Side-chain swaps in a minibinder against MADS-box transcription factor 16

The target was MADS-box transcription factor 16 from Aegilops tauschii subsp. strangulata.

Target sequence: MGRLGKFEIKRIEDATSRQVSYSKRRSGIMKKARELAVLCDAQVAVVMLSSTGKHHHFCSDGAEYKGIFDRYQQATGTSLWTEQYENMQRTLSRLKSINRNLRTEIRQRMGEDLDALEFKELRGLEQNVDAALEVVRQRKYHVITRQTEIYKKKVRTFP

Starting binder: NPPYTFYKVPLPFDDDGEIIFVIIIISVPASDKDFSVDNKVDDDDIYKLTVRKGDKEYDFYFN

Structure prediction before any mutation:
């Protein structure tokens, strides 16, 4: 039985139409921005940036991407990219922190890196591991019970 | 001072573990005083951009 599955993975990848991919959303947004530029006789620029580093931009006919941004910065005195950069940095920092905490938790649940834990933290870890073991044990007994029921059926039909 | 009026419309989306930032910059001549932009987010996270130009009103839905 090699490695057992550690946890039941929550189904967060629902295949239903509720989820919209970056590529589909990009196409829809750029189509609507183009419509906006035509209908309202306005110059429109769009920047899309994902937390994974994908980015795309669009600029309406008769305008240059750099030209719109340069005029924006002249008029407002602010850099468009500063707000996006700060948001991306905050998101990156949060994800890195979550990743570090998860890696530490995994090592501690495996009995590693325990020296940094105080007594209260060790007791909490023990309780968490005991709770996880109980779930695994219940699943184990369920599997055994099902196999026993299957075997009992085979004996009854196999005189 | 500047010959253009700008509208900055941020549309952040959450794509199942990927955060997507969208910024729309709408530029019109500053002399176009009958131009305005409003944006709303409803309870279904659908962004509605309402653009008014003169007597006309246009709704754009981003989802």
């Amino acid at each position: 039985m090699g490695r057992l599955g550690k946890f039941e993975i929550k189904r967060i990848e629902d295949a239903t139409s509720r989820q919209v991919s970056y590529s589909k959303r990009r196409s829809g947004i750029m189509k609507k921005a183009r419509e906006l530029a035509v209908l309202c006789d306005a110059q429109v620029a769009v920047v899309m940036l994902s937390s994974t580093g994908k980015h795309h931009h669009f600029c309406s006919d008769g305008a240059e991407y750099k030209g719109i941004f340069d005029r924006y910065q002249q008029a407002t005195g602010t850099s468009l990219w500063t707000e996006q950069y700060e948001n991306m940095q905050r998101t990156l920092s949060r994800l890195k922190s979550i990743n570090r905490n998860l890696r530490t938790e995994i090592r501690q649940r495996m009995g590693e890196d325990l020296d940094a834990l105080e007594f209260k933290e060790l007791r909490g870890l023990e309780q968490n591991v005991d709770a996880a073991l109980e779930v695994v044990r219940q699943r184990k007994y369920h599997v055994i019970t099902r196999q026993t029921e299957i075997y009992k059926k085979k004996v009854r039909t196999f005189p | 001072n500047p010959p253009y009026t700008f509208y900055k419309v941020p549309l952040p989306f959450d794509d199942d573990g990927e955060i997507i930032f969208v910024i729309i910059i709408i530029s019109v001549p500053a002399s176009d005083k009958d131009f305005s932009v409003d944006n709303k987010v409803d309870d279904d996270d659908i962004y509605k951009l309402t653009v008014r130009k003169g007597d006309k009103e246009y709704d754009f839905y981003f989802n």

Nothing was measured in a laboratory; all structures and effects on binding are a model's predictions.

1. I19V shortened a residue in the binder's second strand whose backbone paired with target S51. The mutant was predicted to bind more avidly than the starting design and became the incumbent. V19 added a backbone hydrogen bond to S51, while binder D15 gained a salt bridge to target R25. The smaller side chain may have let the strand settle better.

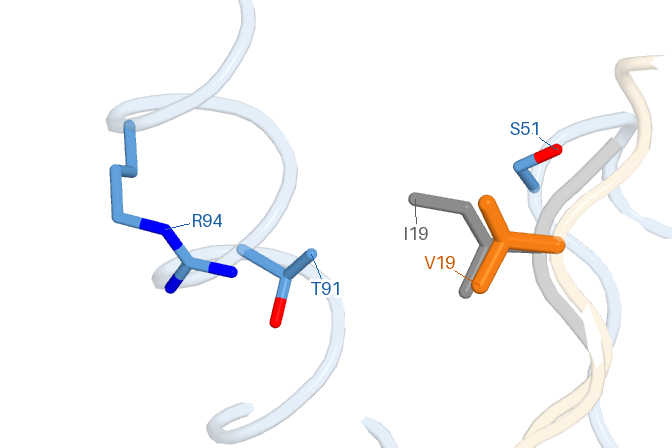
I19V beside target S51, T91 and R94, with the old side chain gray, the new one orange and target residues blue. Here and below, any dashes link polar atoms that lie close in one sampled model; a bond that most other predictions lack is treated as absent in the text.

2. I20R replaced an isoleucine lying against target Y22 and R25. Introducing it decreased predicted affinity. The arginine instead met target L49, S51 and T91, and binder D15 lost its salt bridge. A positive charge probably sat poorly beside target R25.

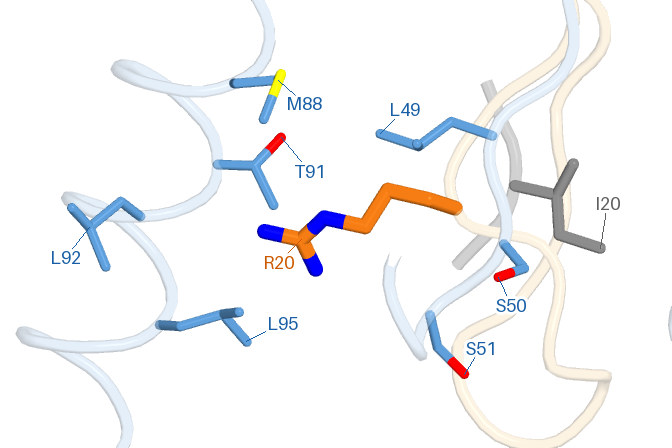
I20R with target L49, S51 and T91.

3. F6W/D15E/E18K/I24A altered F6, against target R71, Y72 and A75; D15 and E18, bridged to target R25 and K54 respectively; and I24, grazing target V46. With these swaps, the complex was expected to form less readily. W6 and E15 preserved similar contacts, but K18 lost the bridge and the hydrogen bonds to target S50 and T52. Charge reversal was a plausible cause, though not isolated.

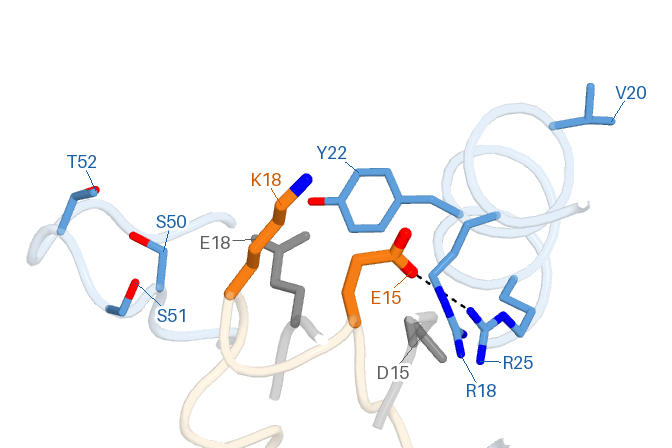
E18K and D15E with target Y22, R25, S50, S51 and T52.

4. V22H changed a valine nestled against target I29 and M48. The mutant was predicted to bind far less avidly than the incumbent. Histidine touched the same residues, but binder D15 and E18 lost their salt bridges. A bulkier, polar ring probably suited this hydrophobic patch badly.

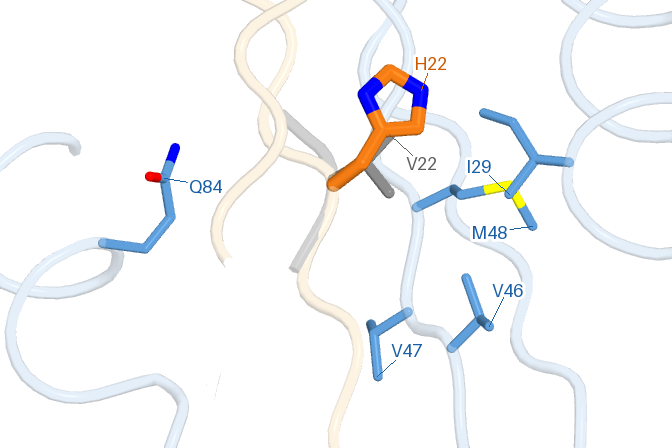
V22H with target I29 and M48.

5. F13D/I20V/F21W/K53F replaced side chains touching, respectively, target R25 and I29, Y22 and R25, N87 and M88, and C40. Introducing them sharply decreased computed affinity. The binder shifted, and D13 made no lasting contact. Losing hydrophobic cover at position 13 may have contributed, alongside the other swaps.

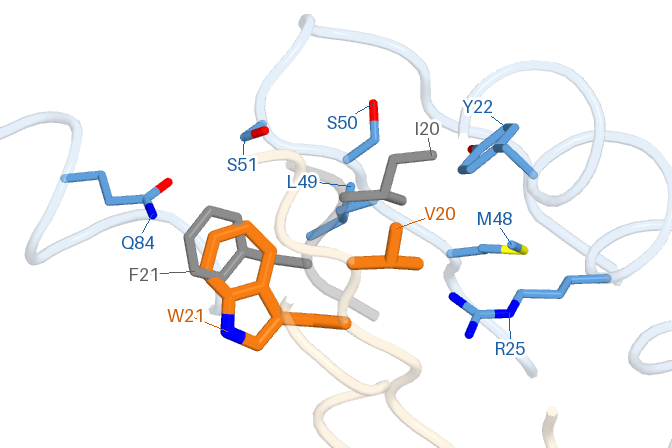
F21W and I20V with target Y22, R25, L49 and S50.

6. I26Y enlarged a residue resting on target L36. After this swap, the complex was expected to form much less readily. Tyrosine also reached target V44, but contacts elsewhere disappeared, including binder D15's salt bridge. The ring was probably too large to fit without disturbing the strand.

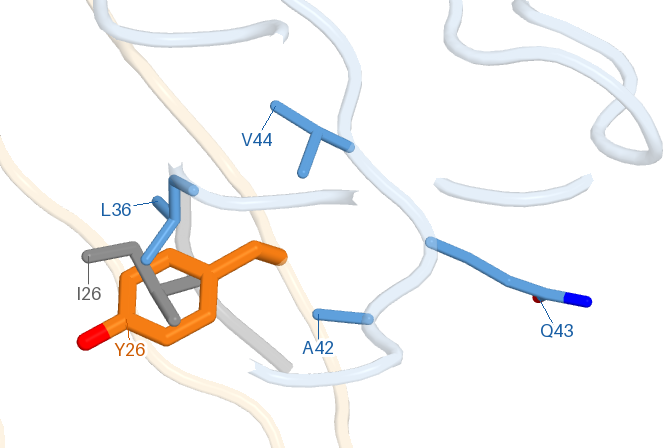
I26Y with target L36 and V44.

7. F6K removed a first-strand ring lying on target helix residues R71, Y72 and A75. The mutant was predicted to bind about as well as the incumbent, which stayed. Lysine gave up that packing and brought a like charge near R71. The contacts did not explain this tolerance.

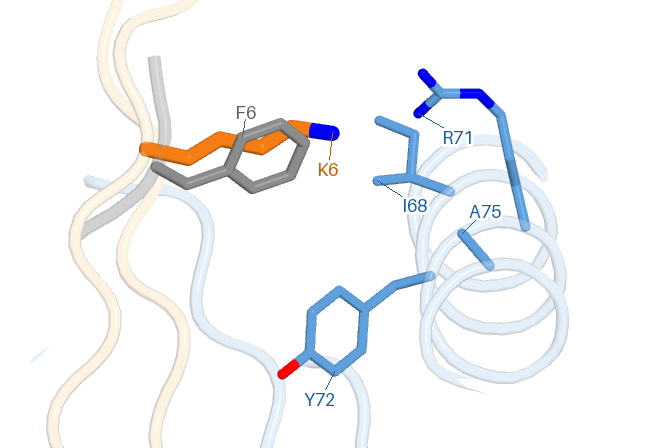
F6K with target R71, Y72 and A75.

8. E18A/F21V/I25L/I26Y changed second-strand residues whose partners included target K54, L49, A45 and L36, respectively. Introducing them greatly decreased modelled affinity. The binder moved, losing backbone hydrogen bonds to target A45, L49 and S51. I26Y had been damaging alone and probably contributed, although the others may have helped unzip the strand.

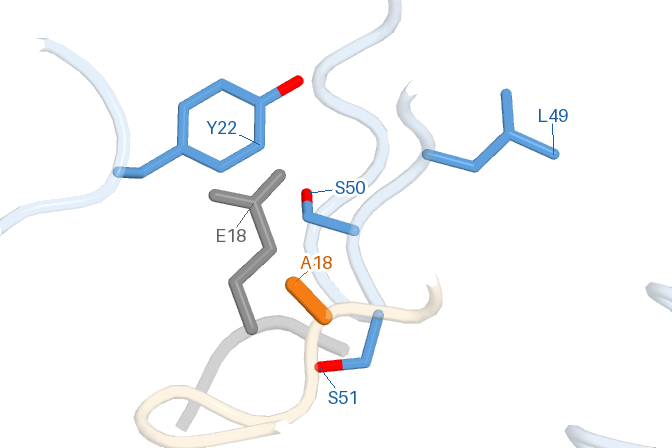
E18A with target L49, S50 and S51, the old binder overlaid on the new pose.

9. F21Y added a hydroxyl to a ring touching target N87 and M88. With this swap, the complex was expected to form about as readily, so the incumbent remained. Y21 kept its backbone bond to target L49 and touched target W81 and M88, suggesting that either ring fitted.

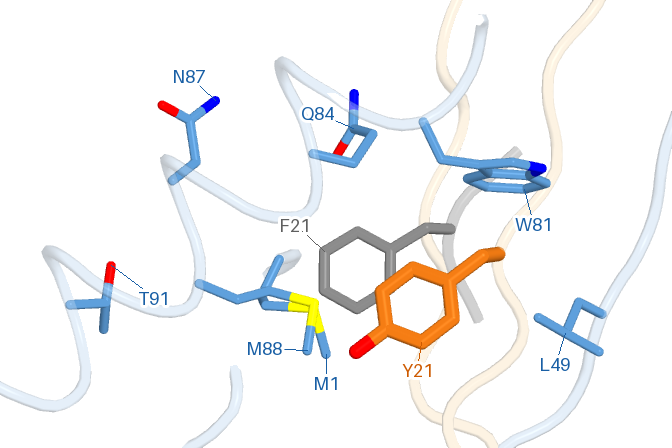
F21Y with target L49, W81, N87 and M88.

10. F6Y/P10N/I23E/S27E changed F6, on the target's R71 helix; P10, without a steady partner; and I23 and S27, backbone-paired with target V47 and Q43. The mutant was predicted to bind more avidly and became the incumbent. E23 hydrogen-bonded to target T82 and the backbone of W81 and T82, while E27 touched target I68 and formed a salt bridge with R71. Y6 and N10 added no contacts. The glutamates seemed the likeliest contributors, supplementing strand pairing with polar bonds, but neither was tested alone.

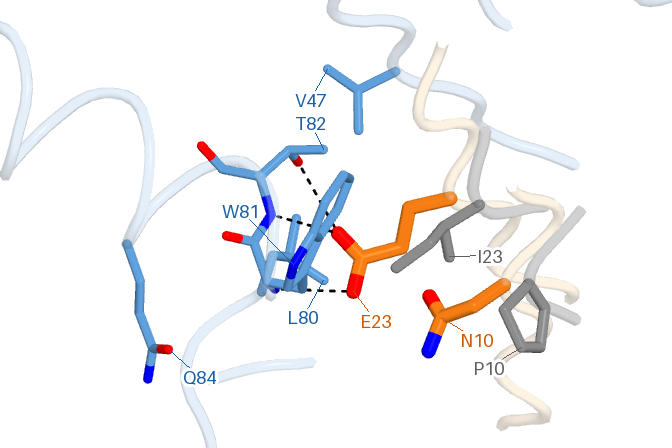
I23E and P10N with target V47, L80, W81 and T82.

11. F13D/E18Y/F21Y/F62D replaced F13, against target R25; E18, bonded to target S50, T52 and K54; F21, against target W81; and F62, against target I29 and K32. Introducing them steeply decreased predicted affinity. D13 and D62 formed salt bridges with target R94 and R25, but binder V19 lost its backbone bonds to target S51. New charge pairs apparently could not replace the lost packing and hydrogen bonds.

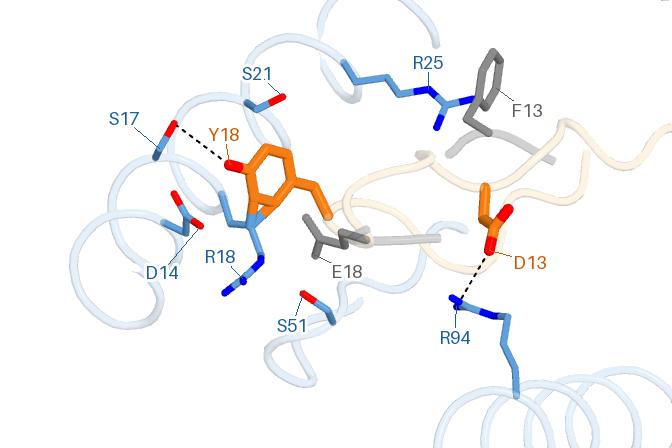
E18Y and F13D with target R18, S21, R25, S51 and R94.

12. Y6F/E23V/K53R/Y58M altered Y6, on the target's R71 helix; E23, bonded to target W81 and T82; and K53 and Y58, around target C40. With these swaps, the complex was expected to form about as readily, and the incumbent stood. V23 traded side-chain hydrogen bonds for packing against target V47 and Q84, while binder K8 bridged to target E83. E23 therefore seemed replaceable in this combination.

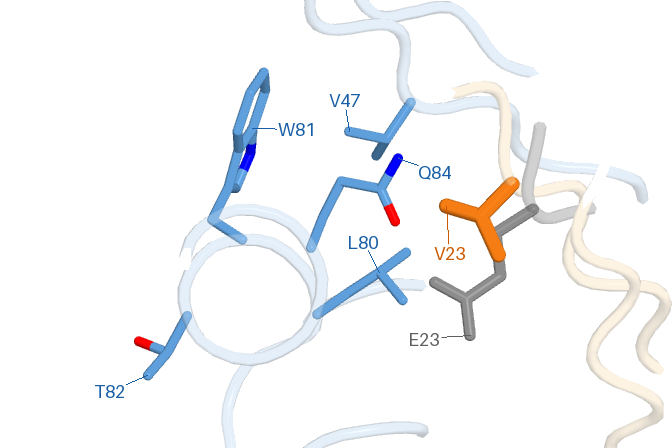
E23V with target V47, L80, W81, T82 and Q84.

13. F13M exchanged a ring resting against target R25 for a flexible chain. The mutant was predicted to bind much as the incumbent did and was not retained. Methionine touched target R25 and I29, suggesting that hydrophobic bulk served here without an aromatic ring.

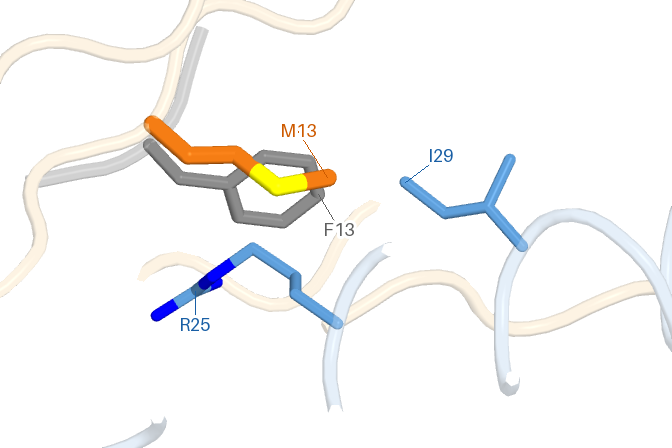
F13M with target R25 and I29.

14. V22M lengthened the side chain facing target I29 and M48. Introducing it decreased computed affinity. Methionine kept both contacts and added target V46. Together with the histidine result, this suggested limited room, even for a hydrophobic residue; valine's preference for strands may also have mattered.

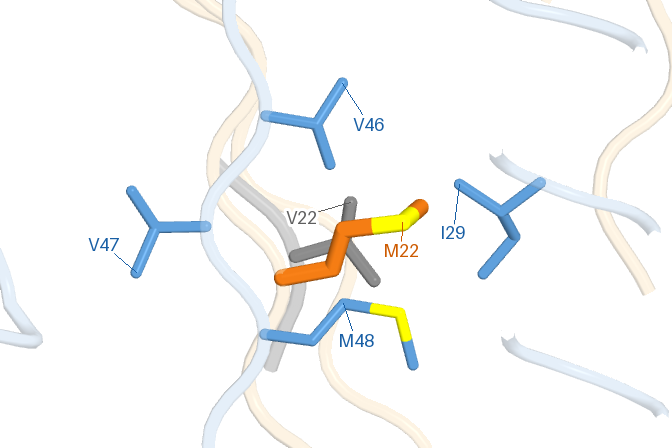
V22M with target I29, V46 and M48.

15. G17H/E23Y/E27Q/Y58M changed loop residue G17, skimming target S51; E23, bonded to target W81 and T82; E27, bridged to target R71; and Y58, against target L39 and C40. After these swaps, the complex was expected to form less readily. Y23 lost the glutamate's side-chain bonds, Q27 held R71 through a neutral hydrogen bond, and binder D15 and E18 lost their bridges. Weaker charge pairing overall was a possible explanation.

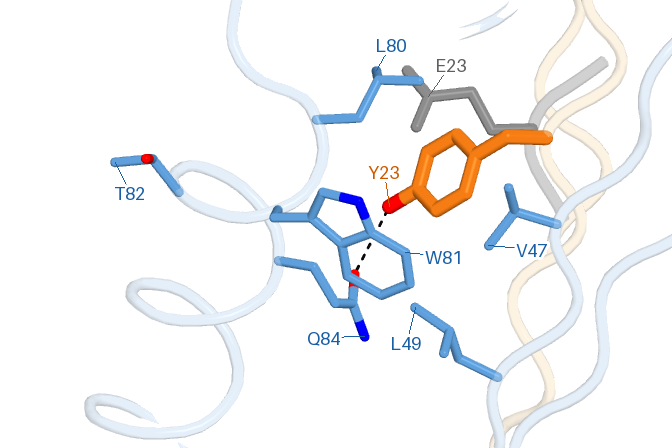
E23Y with target V47, L80, W81 and T82.

16. E18D/V19D/I20V/E27P altered E18 and V19, bonded to the target's S50–T52 stretch; I20, against target Y22 and R25; and E27, bonded to target Q43 and R71. The mutant was predicted to bind less avidly than the incumbent. D18 gained hydrogen bonds, but P27 lost both the backbone pairing and the salt bridge. Proline lacks an amide hydrogen and may have frayed the strand, though its effect was not isolated.

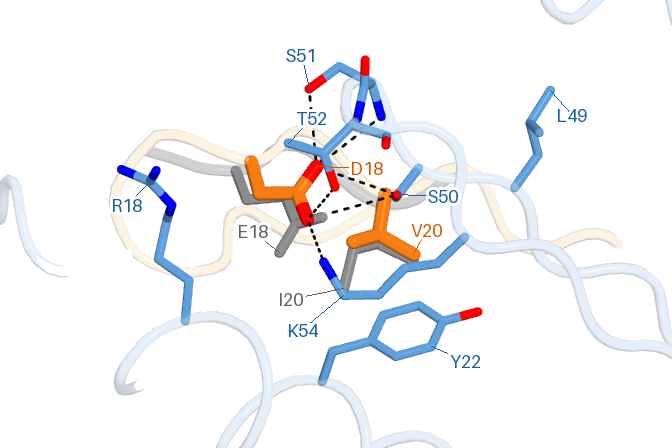
E18D and I20V with target Y22, S50, S51, T52 and K54, the old binder overlaid on the new pose.

17. N1G/K8P/F21Y/D32E changed loop residues N1 and D32, neither steadily touching the target, plus K8 and F21, against target Y72 and W81 respectively. Introducing them left predicted affinity essentially unchanged, and the incumbent stayed. P8 only brushed Y72, while Y21 added contact with target Y85. These differences may have been minor or cancelled out.

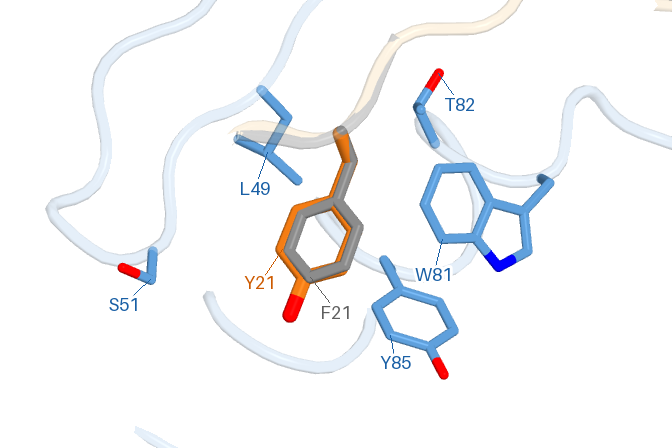
F21Y with target L49, W81 and Y85.

The best design overall carried F6Y/P10N/I19V/I23E/S27E. It was predicted to bind far better than the starting binder, with a confidently modelled interface.

Final binder: NPPYTYYKVNLPFDDDGEVIFVEIIIEVPASDKDFSVDNKVDDDDIYKLTVRKGDKEYDFYFN

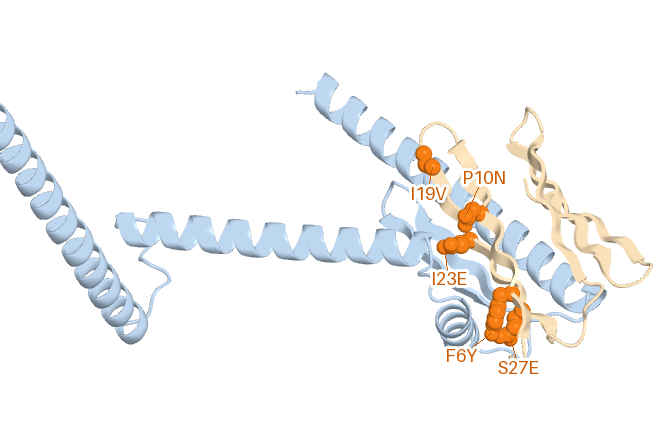
The whole final complex, with the target pale blue, the binder pale orange and side chains that differ from the start as orange spheres.

The predictions favored a binder whose second strand paired with the target backbone, positions 19, 21, 23, 25 and 27 meeting target S51, L49, V47, A45 and Q43. Along it, they preferred compact hydrophobic side chains: valine at 19 and 22, and isoleucine at 20 and 26. Binder F60 and F62 covered the adjoining target helix.

Around this core, the predictions favored acidic binder residues at 15, 18 and 27, facing target R25, K54 and R71, although no single swap tested them. Binder position 23 accepted glutamate or, in combination, valine; 13 took phenylalanine or methionine; 21 took phenylalanine or tyrosine; and 6 tolerated even lysine. The clearest things to avoid were larger residues at 22 or 26 and arginine at 20. Combined swaps also cautioned against aspartate at 13, a non-acidic residue at 18 and proline at 27.